A tryptophan on one of the helices was the most distinctive residue of this site on a bacterial Dabb family protein. Around it, helices and strands offered a mixture of charged and hydrophobic side chains to the binder, an antibody Fv.

Target sequence: MIRHVIMLKLHEFADGCDKQTNARRVKEMMEAMRGNVAGLHSFEVGINQLDGPQAFDVVLISTLESWEALEAYRVHPLHLEVVELLKKVRSDRVVVDWEIAAT

Starting binder: VH: QVQLQESGPGLVKPSETLSLTCTVSGGSISRYYWSWIRQPPGKGLEWIGYIFGRRVTNYNPSLKSRVTISVDTSKKQFSLKLSSVTAADTAVYYCARLYKDDFDATIDIWGQGTMVTVSS VL: QSALTQPASVSGSPGQSITISCTGTSSDVGSSFDVSWYQQHPGKAPKFMIYDNKKRASGVSNRFSGSKSGNTASLTISGLQAEDEADYYCSSPDSSNSIAFGGGTKLTVL

Here is the predicted structure of the unmutated complex.
């Protein structure tokens, strides 16, 4: 199985909304993928609650059944809707992907 | 240090299949996007396609009906087959490693390139 | 959904700064995706220079800088040197599973 983690930094104001509103919009769209994407097993979205100069704003922590499932996830219509919002509101991202043991 | 080397025939007859191999040294072939790009003499770069893992492929729509990209993990190689070639397929062919995420597609490692001429 | 547009050529004198533009013809290409830049000397493979609009690849001089505003990405070369004479290509995702290149820009150092 593959653990996919992405952390997002948002603009202070973008797409007509402030950062806090955009973080909630992003989380809501990400949550809509839960149970609706084949090969996506575990799924957690967090909004940062401790501000600071090093803090990012939103995290997705997910598990996909394979590297092939990760690529299928990237092109899935529901994920593409999230990407369209993120093109408008994100200022940065970092990503970590690694293989975890299957149970 | 990852290095890429193209190999294959430099001359291909019209209507035949162009076949190239890229050998990957100094790294793993697994879990990366491997791509082919071509450049006709005096022209710009054209993306042909990529393979991710063993079987996930995406091809340039203008070439899709003629292109096959595949991986041989035991030999640490990936290949290009382009069928039904014409003089328009004469180009330098590069193999490459692609970094891809939701917002970016960057070719961070290029092979040296190999010239393929389509001529009778 | 359109190709990236670059000027066919630019020129400058040693020590000057020059800028090469890369413009998407629709809002979904050049403005929506991150841009990378490649340098190609005659007879050589392209060299990876810039990714994520402005981040330099390892070992690339800080004389090379990238930026993006709206639908236009720019590569700026400051302190122009003779070895900077080359072709320069921009690239971005065309969709989530395809890639576009600009037509290329020939830089001449006079």
């Amino acid at each position: 199985m593959i653990r996919h983690v992405i952390m997002l930094k948002l603009h202070e104001f973008a797409d007509g909304c402030d950062k806090q509103t955009n973080a909630r919009r992003v989380k809501e769209m990400m949550e809509a993928m839960r149970g609706n994407v084949a090969g996506l097993h575990s799924f957690e979205v967090g909004i940062n609650q401790l501000d600071g100069p090093q803090a990012f704003d939103v995290v997705l922590i997910s598990t996909l059944e394979s590297w092939e499932a990760l690529e299928a996830y990237r092109v899935h219509p529901l994920h593409l809707e999230v990407v369209e919002l993120l093109k408008k509101v994100r200022s940065d991202r970092v990503v970590v992907d690694w293989e975890i043991a299957a149970t | 240090q990852v290095q890429l080397q193209e190999s294959g025939p430099g001359l291909v007859k019209p209507s035949e299949t162009l076949s190239l191999t890229c050998t990957v040294s100094g790294g793993s072939i697994s879990r990366y996007y491997w791509s082919w790009i071509r450049q006709p003499p005096g022209k710009g770069l054209e993306w042909i396609g990529y393979i991710f893992g063993r079987r996930v492929t995406n091809y340039n729509p203008s070439l899709k009906s003629r292109v096959t990209i595949s991986v041989d993990t035991s030999k640490k190689q990936f290949s290009l087959k382009l069928s039904s070639v014409t003089a328009a397929d004469t180009a330098v062919y590069y193999c490459a490693r692609l970094y891809k995420d939701d917002f970016d597609a960057t070719i961070d490692i290029w092979g040296q390139g190999t010239m393929v001429t389509v001529s009778s | 959904q359109s190709a990236l547009t670059q000027p066919a050529s630019v020129s400058g004198s040693p020590g000057q700064s020059i800028t090469i533009s890369c413009t998407g013809t629709s809002s979904d290409v050049g403005s929506s995706f991150d841009v990378s830049w490649y340098q190609q000397h005659p007879g050589k493979a392209p060299k990876f220079m810039i990714y994520d609009n402005k981040k330099r690849a390892s070992g690339v001089s800080n004389r090379f800088s990238g930026s993006k505003s709206g639908n236009t990405a720019s590569l700026t070369i400051s302190g122009l040197q003779a070895e900077d004479e080359a072709d320069y290509y921009c690239s971005s995702p065309d969709s989530s599973n395809s890639i576009a290149f600009g037509g290329g820009t020939k830089l001449t150092v006079l």

All structures and binding effects described here came from computation rather than measurement. Numbering runs sequentially along each chain, not by an antibody scheme. Binder residues are marked heavy or light, and unmarked residues belong to the target. Each candidate was built on the working design, the best one up to that point.

## Candidate 1: heavy 103, light 96

Aspartate went in place of heavy Phe103, which lay against Val83, Leu86, Lys87, Arg90 and Arg93, and methionine in place of light Ser96, which had no lasting contact. The candidate scored far below the working design and could not be placed reliably on the target. Burying a carboxylate among hydrophobic groups was a plausible cause, though the two substitutions were not separated.

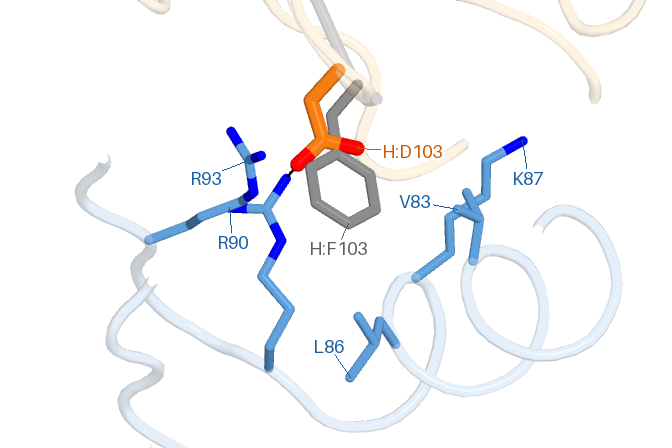
Aspartate (orange) in place of heavy Phe103 (gray), with the target's Val83, Leu86, Lys87, Arg90 and Arg93 in blue. These views use one predicted model apiece and draw its polar contacts as dashes; some don't hold up in repeat predictions, and the text doesn't count them.

## Candidate 2: heavy 50 and 103

This candidate had aspartate in place of heavy Tyr50, a hydrogen-bond partner of Glu71, and tryptophan in place of heavy Phe103 on the Val83 patch. It ranked lower. The tryptophan kept most of the patch but missed Lys87, and the aspartate lost Glu71, while the backbone of heavy Asp101 gained a hydrogen bond to Arg74. Either ring size or the added charge could have been responsible.

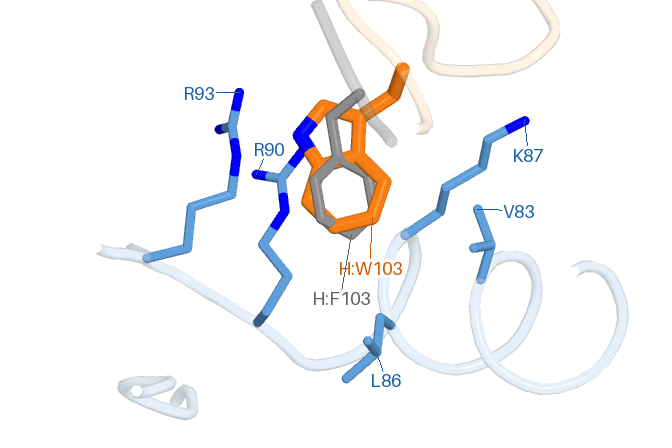
Tryptophan in place of heavy Phe103, beside Val83, Leu86, Lys87, Arg90 and Arg93.

## Candidate 3: heavy 31, 56 and 101

Alanine replaced heavy Arg31, which touched Trp67 and paired with Glu99. Lysine replaced heavy Val56, which rested against Glu68 and Glu71, and glutamate replaced heavy Asp101, a salt-bridge partner of Arg93. Together they scored below the working design.

The lysine paired with Glu71 and the glutamate kept Arg93, but the Glu99 bridge vanished. The binder also shifted, moving heavy Phe103 off Leu86, Arg90 and Arg93 and onto Leu80. New polar contacts, including ones to Glu84 and Lys87, apparently did not compensate.

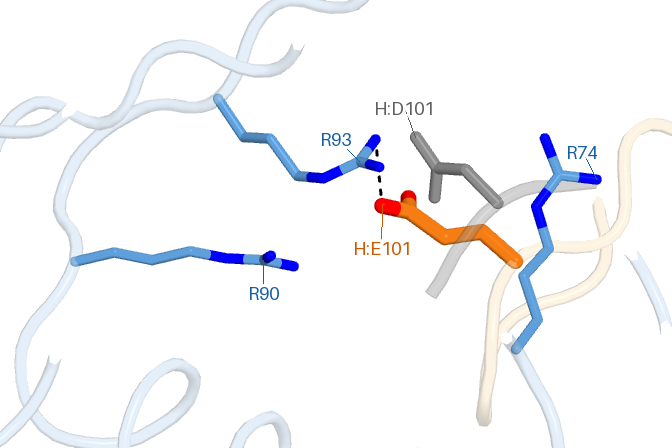
Glutamate in place of heavy Asp101, with Arg74, Arg90 and Arg93.

## Candidate 4: heavy 102, light 32 and 96

Valine stood in place of heavy Asp102, which hydrogen-bonded to His79 and touched Val83. Aspartate replaced light Ser32, next to Lys87, and alanine replaced the non-contacting light Ser96. The result ranked lower, with no dependable binding geometry. Valine's side chain cannot hydrogen-bond to His79, but any of the three might have contributed.

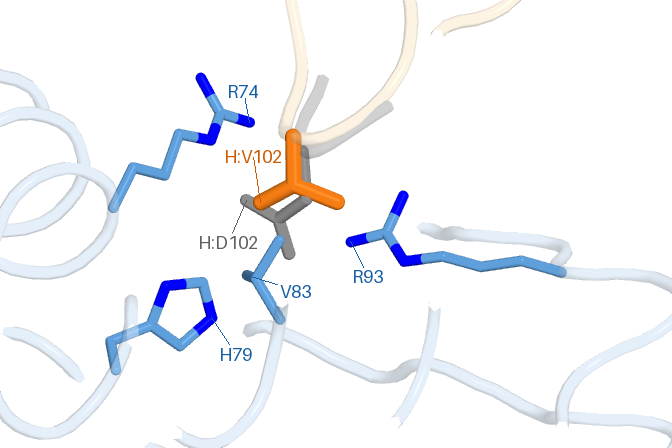
Valine in place of heavy Asp102, among Arg74, His79, Val83 and Arg93.

## Candidate 5: heavy 102

Glycine in place of heavy Asp102, the partner of His79, was the only substitution. It scored below the working design. The glycine merely grazed Val83 and Lys87. Light Asp52 gained a bridge to Arg90, but light Asp34 lost Arg93 and heavy Val56 left Glu71. The aspartate's hold on His79 probably helped seat the CDR-H3 loop.

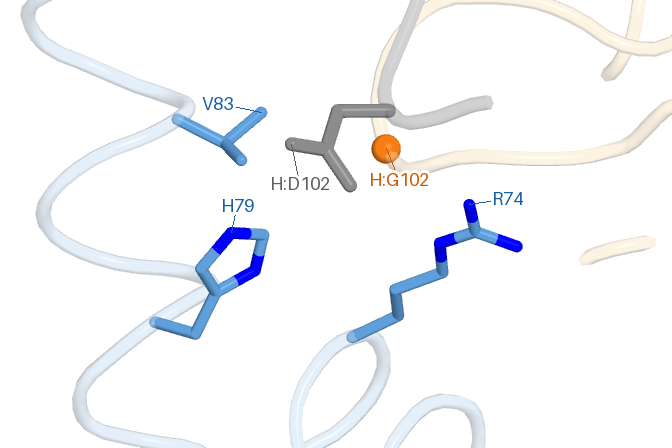
Glycine in place of heavy Asp102, near Arg74, His79 and Val83.

## Candidate 6: heavy 102 and 103

Alanine went in place of heavy Asp102, beside His79, and arginine in place of heavy Phe103, on the Val83 patch. This pair ranked far lower and yielded no trustworthy pose. Removing an acid and adding a base may have made the loop too positive for a surface bearing Lys87, Arg90 and Arg93.

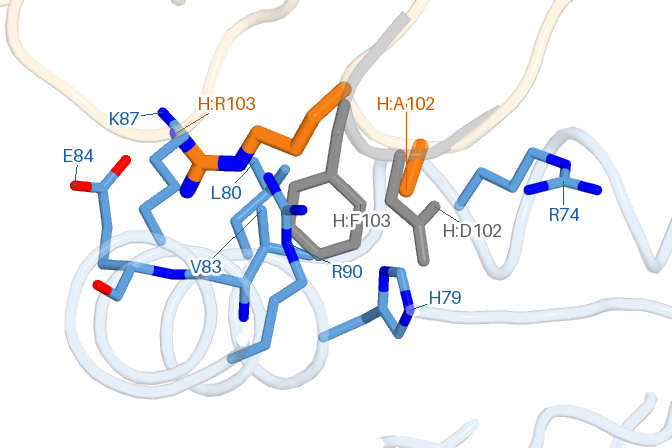
Alanine in place of heavy Asp102 and arginine in place of heavy Phe103, laid onto the earlier pose with Arg74, His79, Leu80, Val83, Glu84, Lys87 and Arg90.

## Candidate 7: heavy 33 and 103

Lysine replaced heavy Tyr33, which leaned on Glu71 and hydrogen-bonded to it, and histidine replaced heavy Phe103 against Val83 and Leu86. The candidate fell far below the working design, and its placement was uncertain. A smaller, more polar ring may have suited the patch poorly, although losing the tyrosine could also have mattered.

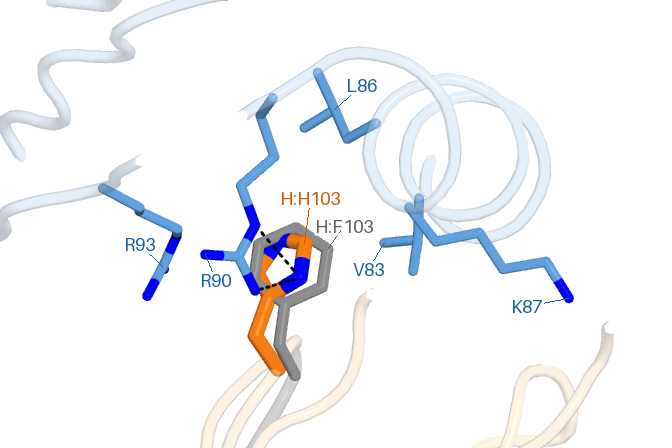
Histidine in place of heavy Phe103, facing Val83, Leu86, Lys87, Arg90 and Arg93.

## Candidate 8: heavy 50

Asparagine took the place of heavy Tyr50, which hydrogen-bonded to Glu71. It ranked about level with the working design and was not kept. The asparagine made no stable contact, so that hydrogen bond seemed dispensable, perhaps because heavy Tyr33 also served Glu71.

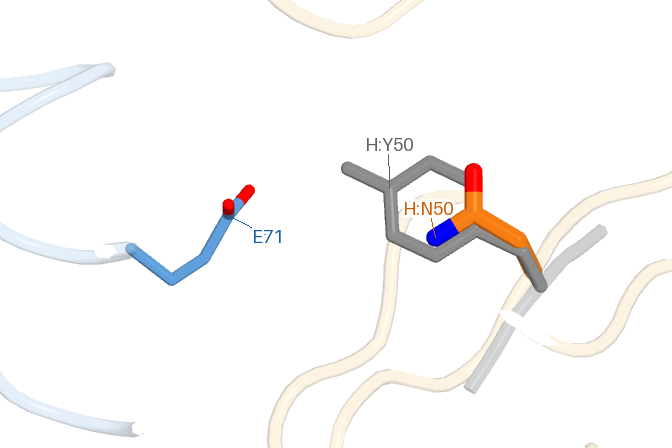
Asparagine in place of heavy Tyr50, with Glu71.

## Candidate 9: heavy 102

Histidine was tried in place of heavy Asp102, which contacted His79 and Val83. It ranked lower. The ring touched Arg74, Val75, His79 and Val83 and hydrogen-bonded to the Arg74 backbone, while the light Ser32 backbone bonded to Arg90. Broader contact apparently could not replace the negative charge or the His79 hydrogen bond.

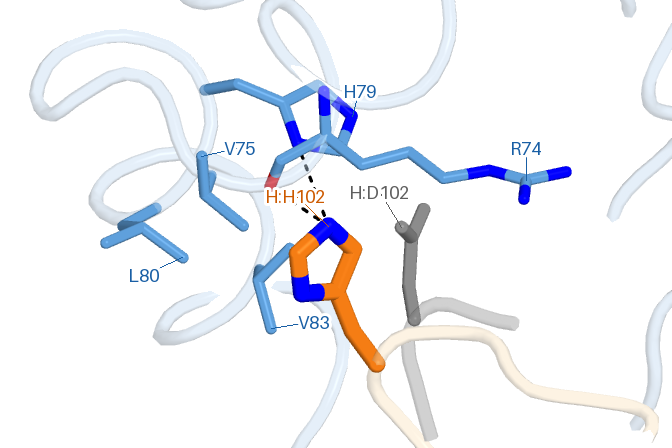
Histidine in place of heavy Asp102, amid Arg74, Val75, His79, Leu80 and Val83.

## Candidate 10: heavy 50 and 103

Phenylalanine went in place of heavy Tyr50, the Glu71 partner, and valine in place of heavy Phe103, which stretched from Val83 to Arg93. The combination scored far below the working design, without a credible pose. Since candidate 8 had tolerated losing the tyrosine, suspicion fell on valine, hydrophobic but probably too short to span the patch.

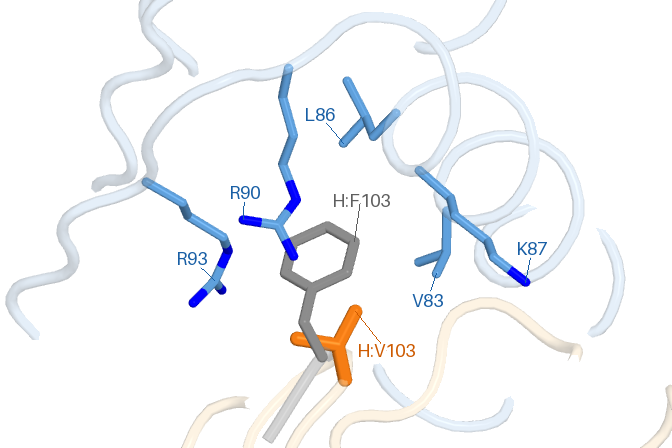
Valine in place of heavy Phe103, with Val83, Leu86, Lys87, Arg90 and Arg93.

## Candidate 11: heavy 55, light 97

Valine replaced heavy Arg55, which had no regular target contact, and aspartate replaced light Asn97, which brushed Val75. This candidate scored above the working design, and both substitutions were carried forward.

The aspartate formed a salt bridge with Arg74, while the valine stayed clear of the target. Light Ser32 gained hydrogen bonds to Lys87 and Arg90, though heavy Lys100 came near the like-charged Arg74 and heavy Val56 loosened from Glu71. Both substitutions made the binder less positive, which may have suited the site's arginines.

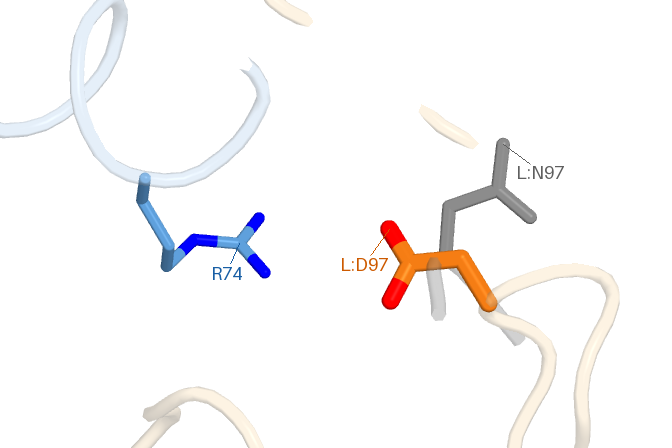
Aspartate in place of light Asn97 beside Arg74, with the old binder laid onto the new pose.

## Candidate 12: heavy 104

Serine was put in place of heavy Asp104, which only skimmed Arg93. The candidate ranked higher and became the working design. The serine hydrogen-bonded to Arg93. With acids such as heavy Asp101 already around that arginine, a small neutral partner probably fitted better than another charge.

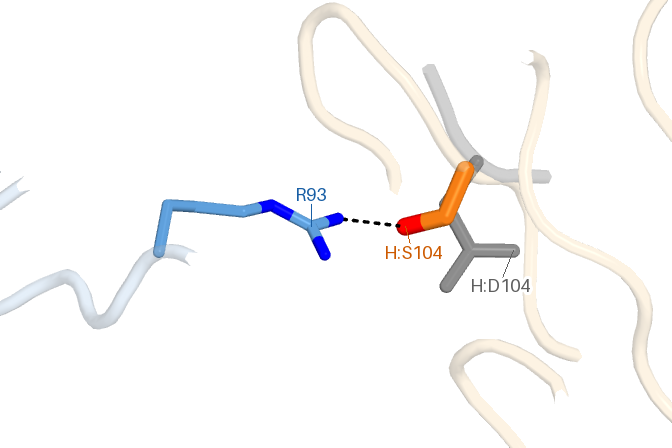
Serine in place of heavy Asp104, next to Arg93.

## Candidate 13: heavy 102

Histidine in place of heavy Asp102 returned on the updated background, where the aspartate still bonded to His79 and touched Val83. It scored below the working design. The ring reached Leu80, Val83 and the Arg74 backbone but lost His79, again suggesting that this spot preferred a short, acidic hydrogen-bond partner.

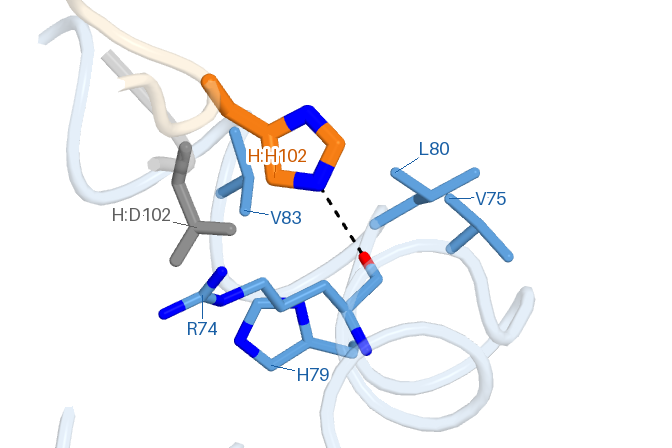
Histidine in place of heavy Asp102, shown with Arg74, Val75, His79, Leu80 and Val83.

## Candidate 14: heavy 53 and 56, light 32

Arginine went in place of heavy Gly53, which lacked a steady contact, and isoleucine in place of heavy Val56, by then scarcely reaching Glu71. Leucine replaced light Ser32, which hydrogen-bonded to Lys87 and Arg90. The trio ranked higher and was adopted.

The arginine lay against Trp67 and paired with Glu99, and the isoleucine covered Trp67, Glu68 and Glu71, whereas the leucine only brushed Lys87. In a shifted pose, heavy Tyr50 and heavy Lys100 engaged Glu71, and heavy Asp102 paired with Arg74 while leaving Val83. Heavy Arg31 left Trp67, and heavy Phe52 left Glu71. Fuller coverage of the tryptophan was a plausible benefit, but no substitution could be credited alone.

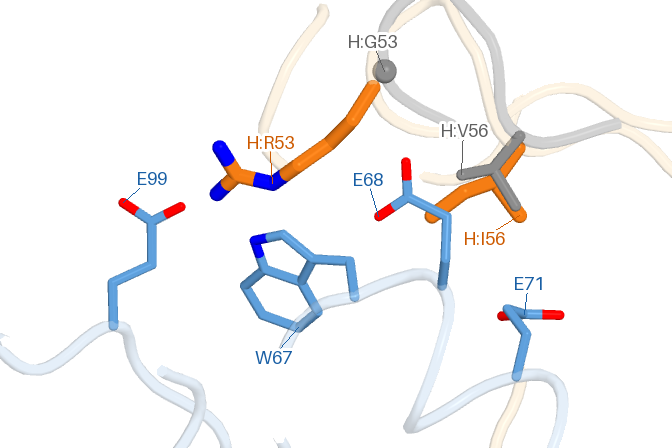
Arginine in place of heavy Gly53 and isoleucine in place of heavy Val56, with Trp67, Glu68, Glu71 and Glu99 and the old binder laid onto the new pose.

## Candidate 15: heavy 52

Tryptophan replaced heavy Phe52, which rested against Trp67. The candidate ranked lower. The larger ring met the same residue and nothing new, so the contacts did not explain the drop.

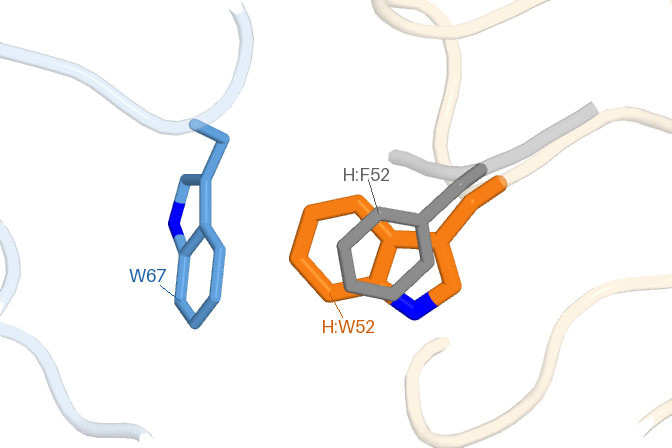
Tryptophan in place of heavy Phe52, against Trp67.

## Candidate 16: light 52

Glycine went in place of light Asp52, which formed a salt bridge with Arg93. This scored far below the working design. The glycine had no persistent contact, suggesting that the bridge mattered greatly, although added loop flexibility may have contributed.

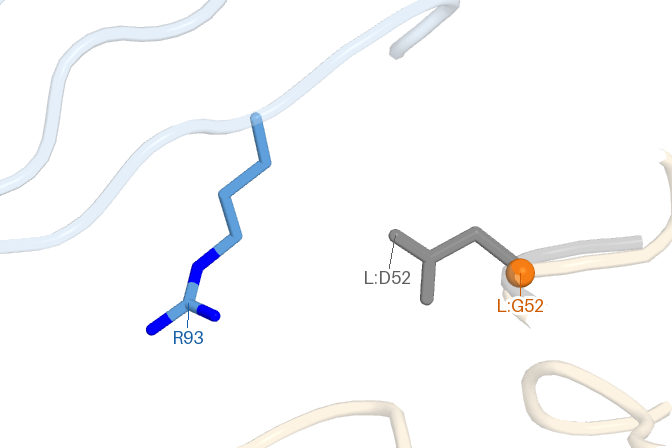
Glycine in place of light Asp52, with Arg93.

## What the predictions favored

Candidate 14 was the best overall and ranked far higher than the start. It carried heavy Arg53, heavy Val55, heavy Ile56, heavy Ser104, light Leu32 and light Asp97.

Final binder: VH: QVQLQESGPGLVKPSETLSLTCTVSGGSISRYYWSWIRQPPGKGLEWIGYIFRRVITNYNPSLKSRVTISVDTSKKQFSLKLSSVTAADTAVYYCARLYKDDFSATIDIWGQGTMVTVSS VL: QSALTQPASVSGSPGQSITISCTGTSSDVGSLFDVSWYQQHPGKAPKFMIYDNKKRASGVSNRFSGSKSGNTASLTISGLQAEDEADYYCSSPDSSDSIAFGGGTKLTVL

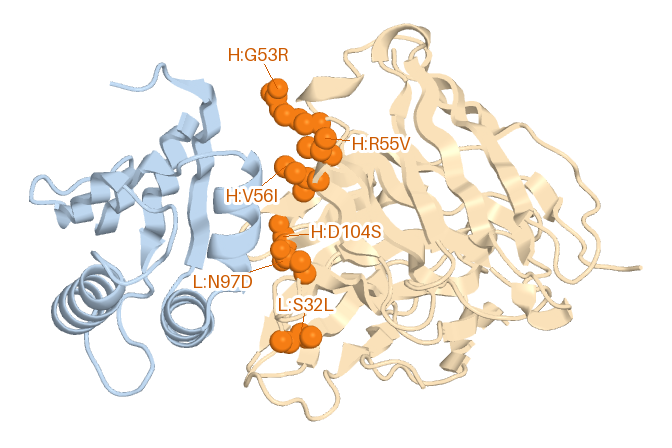
The final complex, with the target pale blue, the binder pale orange and the side chains that differ from the start as orange spheres.

The predictions favored acidic partners for the target's arginines. Arg93 paired with heavy Asp101, light Asp34 and light Asp52, and took a neutral hydrogen bond from heavy Ser104. Light Asp34 also held Arg90, and heavy Asp102 joined Arg74 to His79. Light Asp97 was less certain, having ended near the like-charged Glu71 without its Arg74 bridge.

The Val83 and Leu86 patch appeared to want phenylalanine at heavy 103, though every alternative came with another substitution. Trp67 was best served by heavy Phe52, heavy Ile56 and heavy Arg53, the last also pairing with Glu99. Glu71 took polar partners in heavy Tyr33 and heavy Lys100, while heavy Tyr50 had seemed optional when tested alone.

For predicted binding, the changes to avoid were removing the acid at light 52 or heavy 102, enlarging heavy Phe52 to tryptophan, and probably putting a small or polar side chain at heavy 103.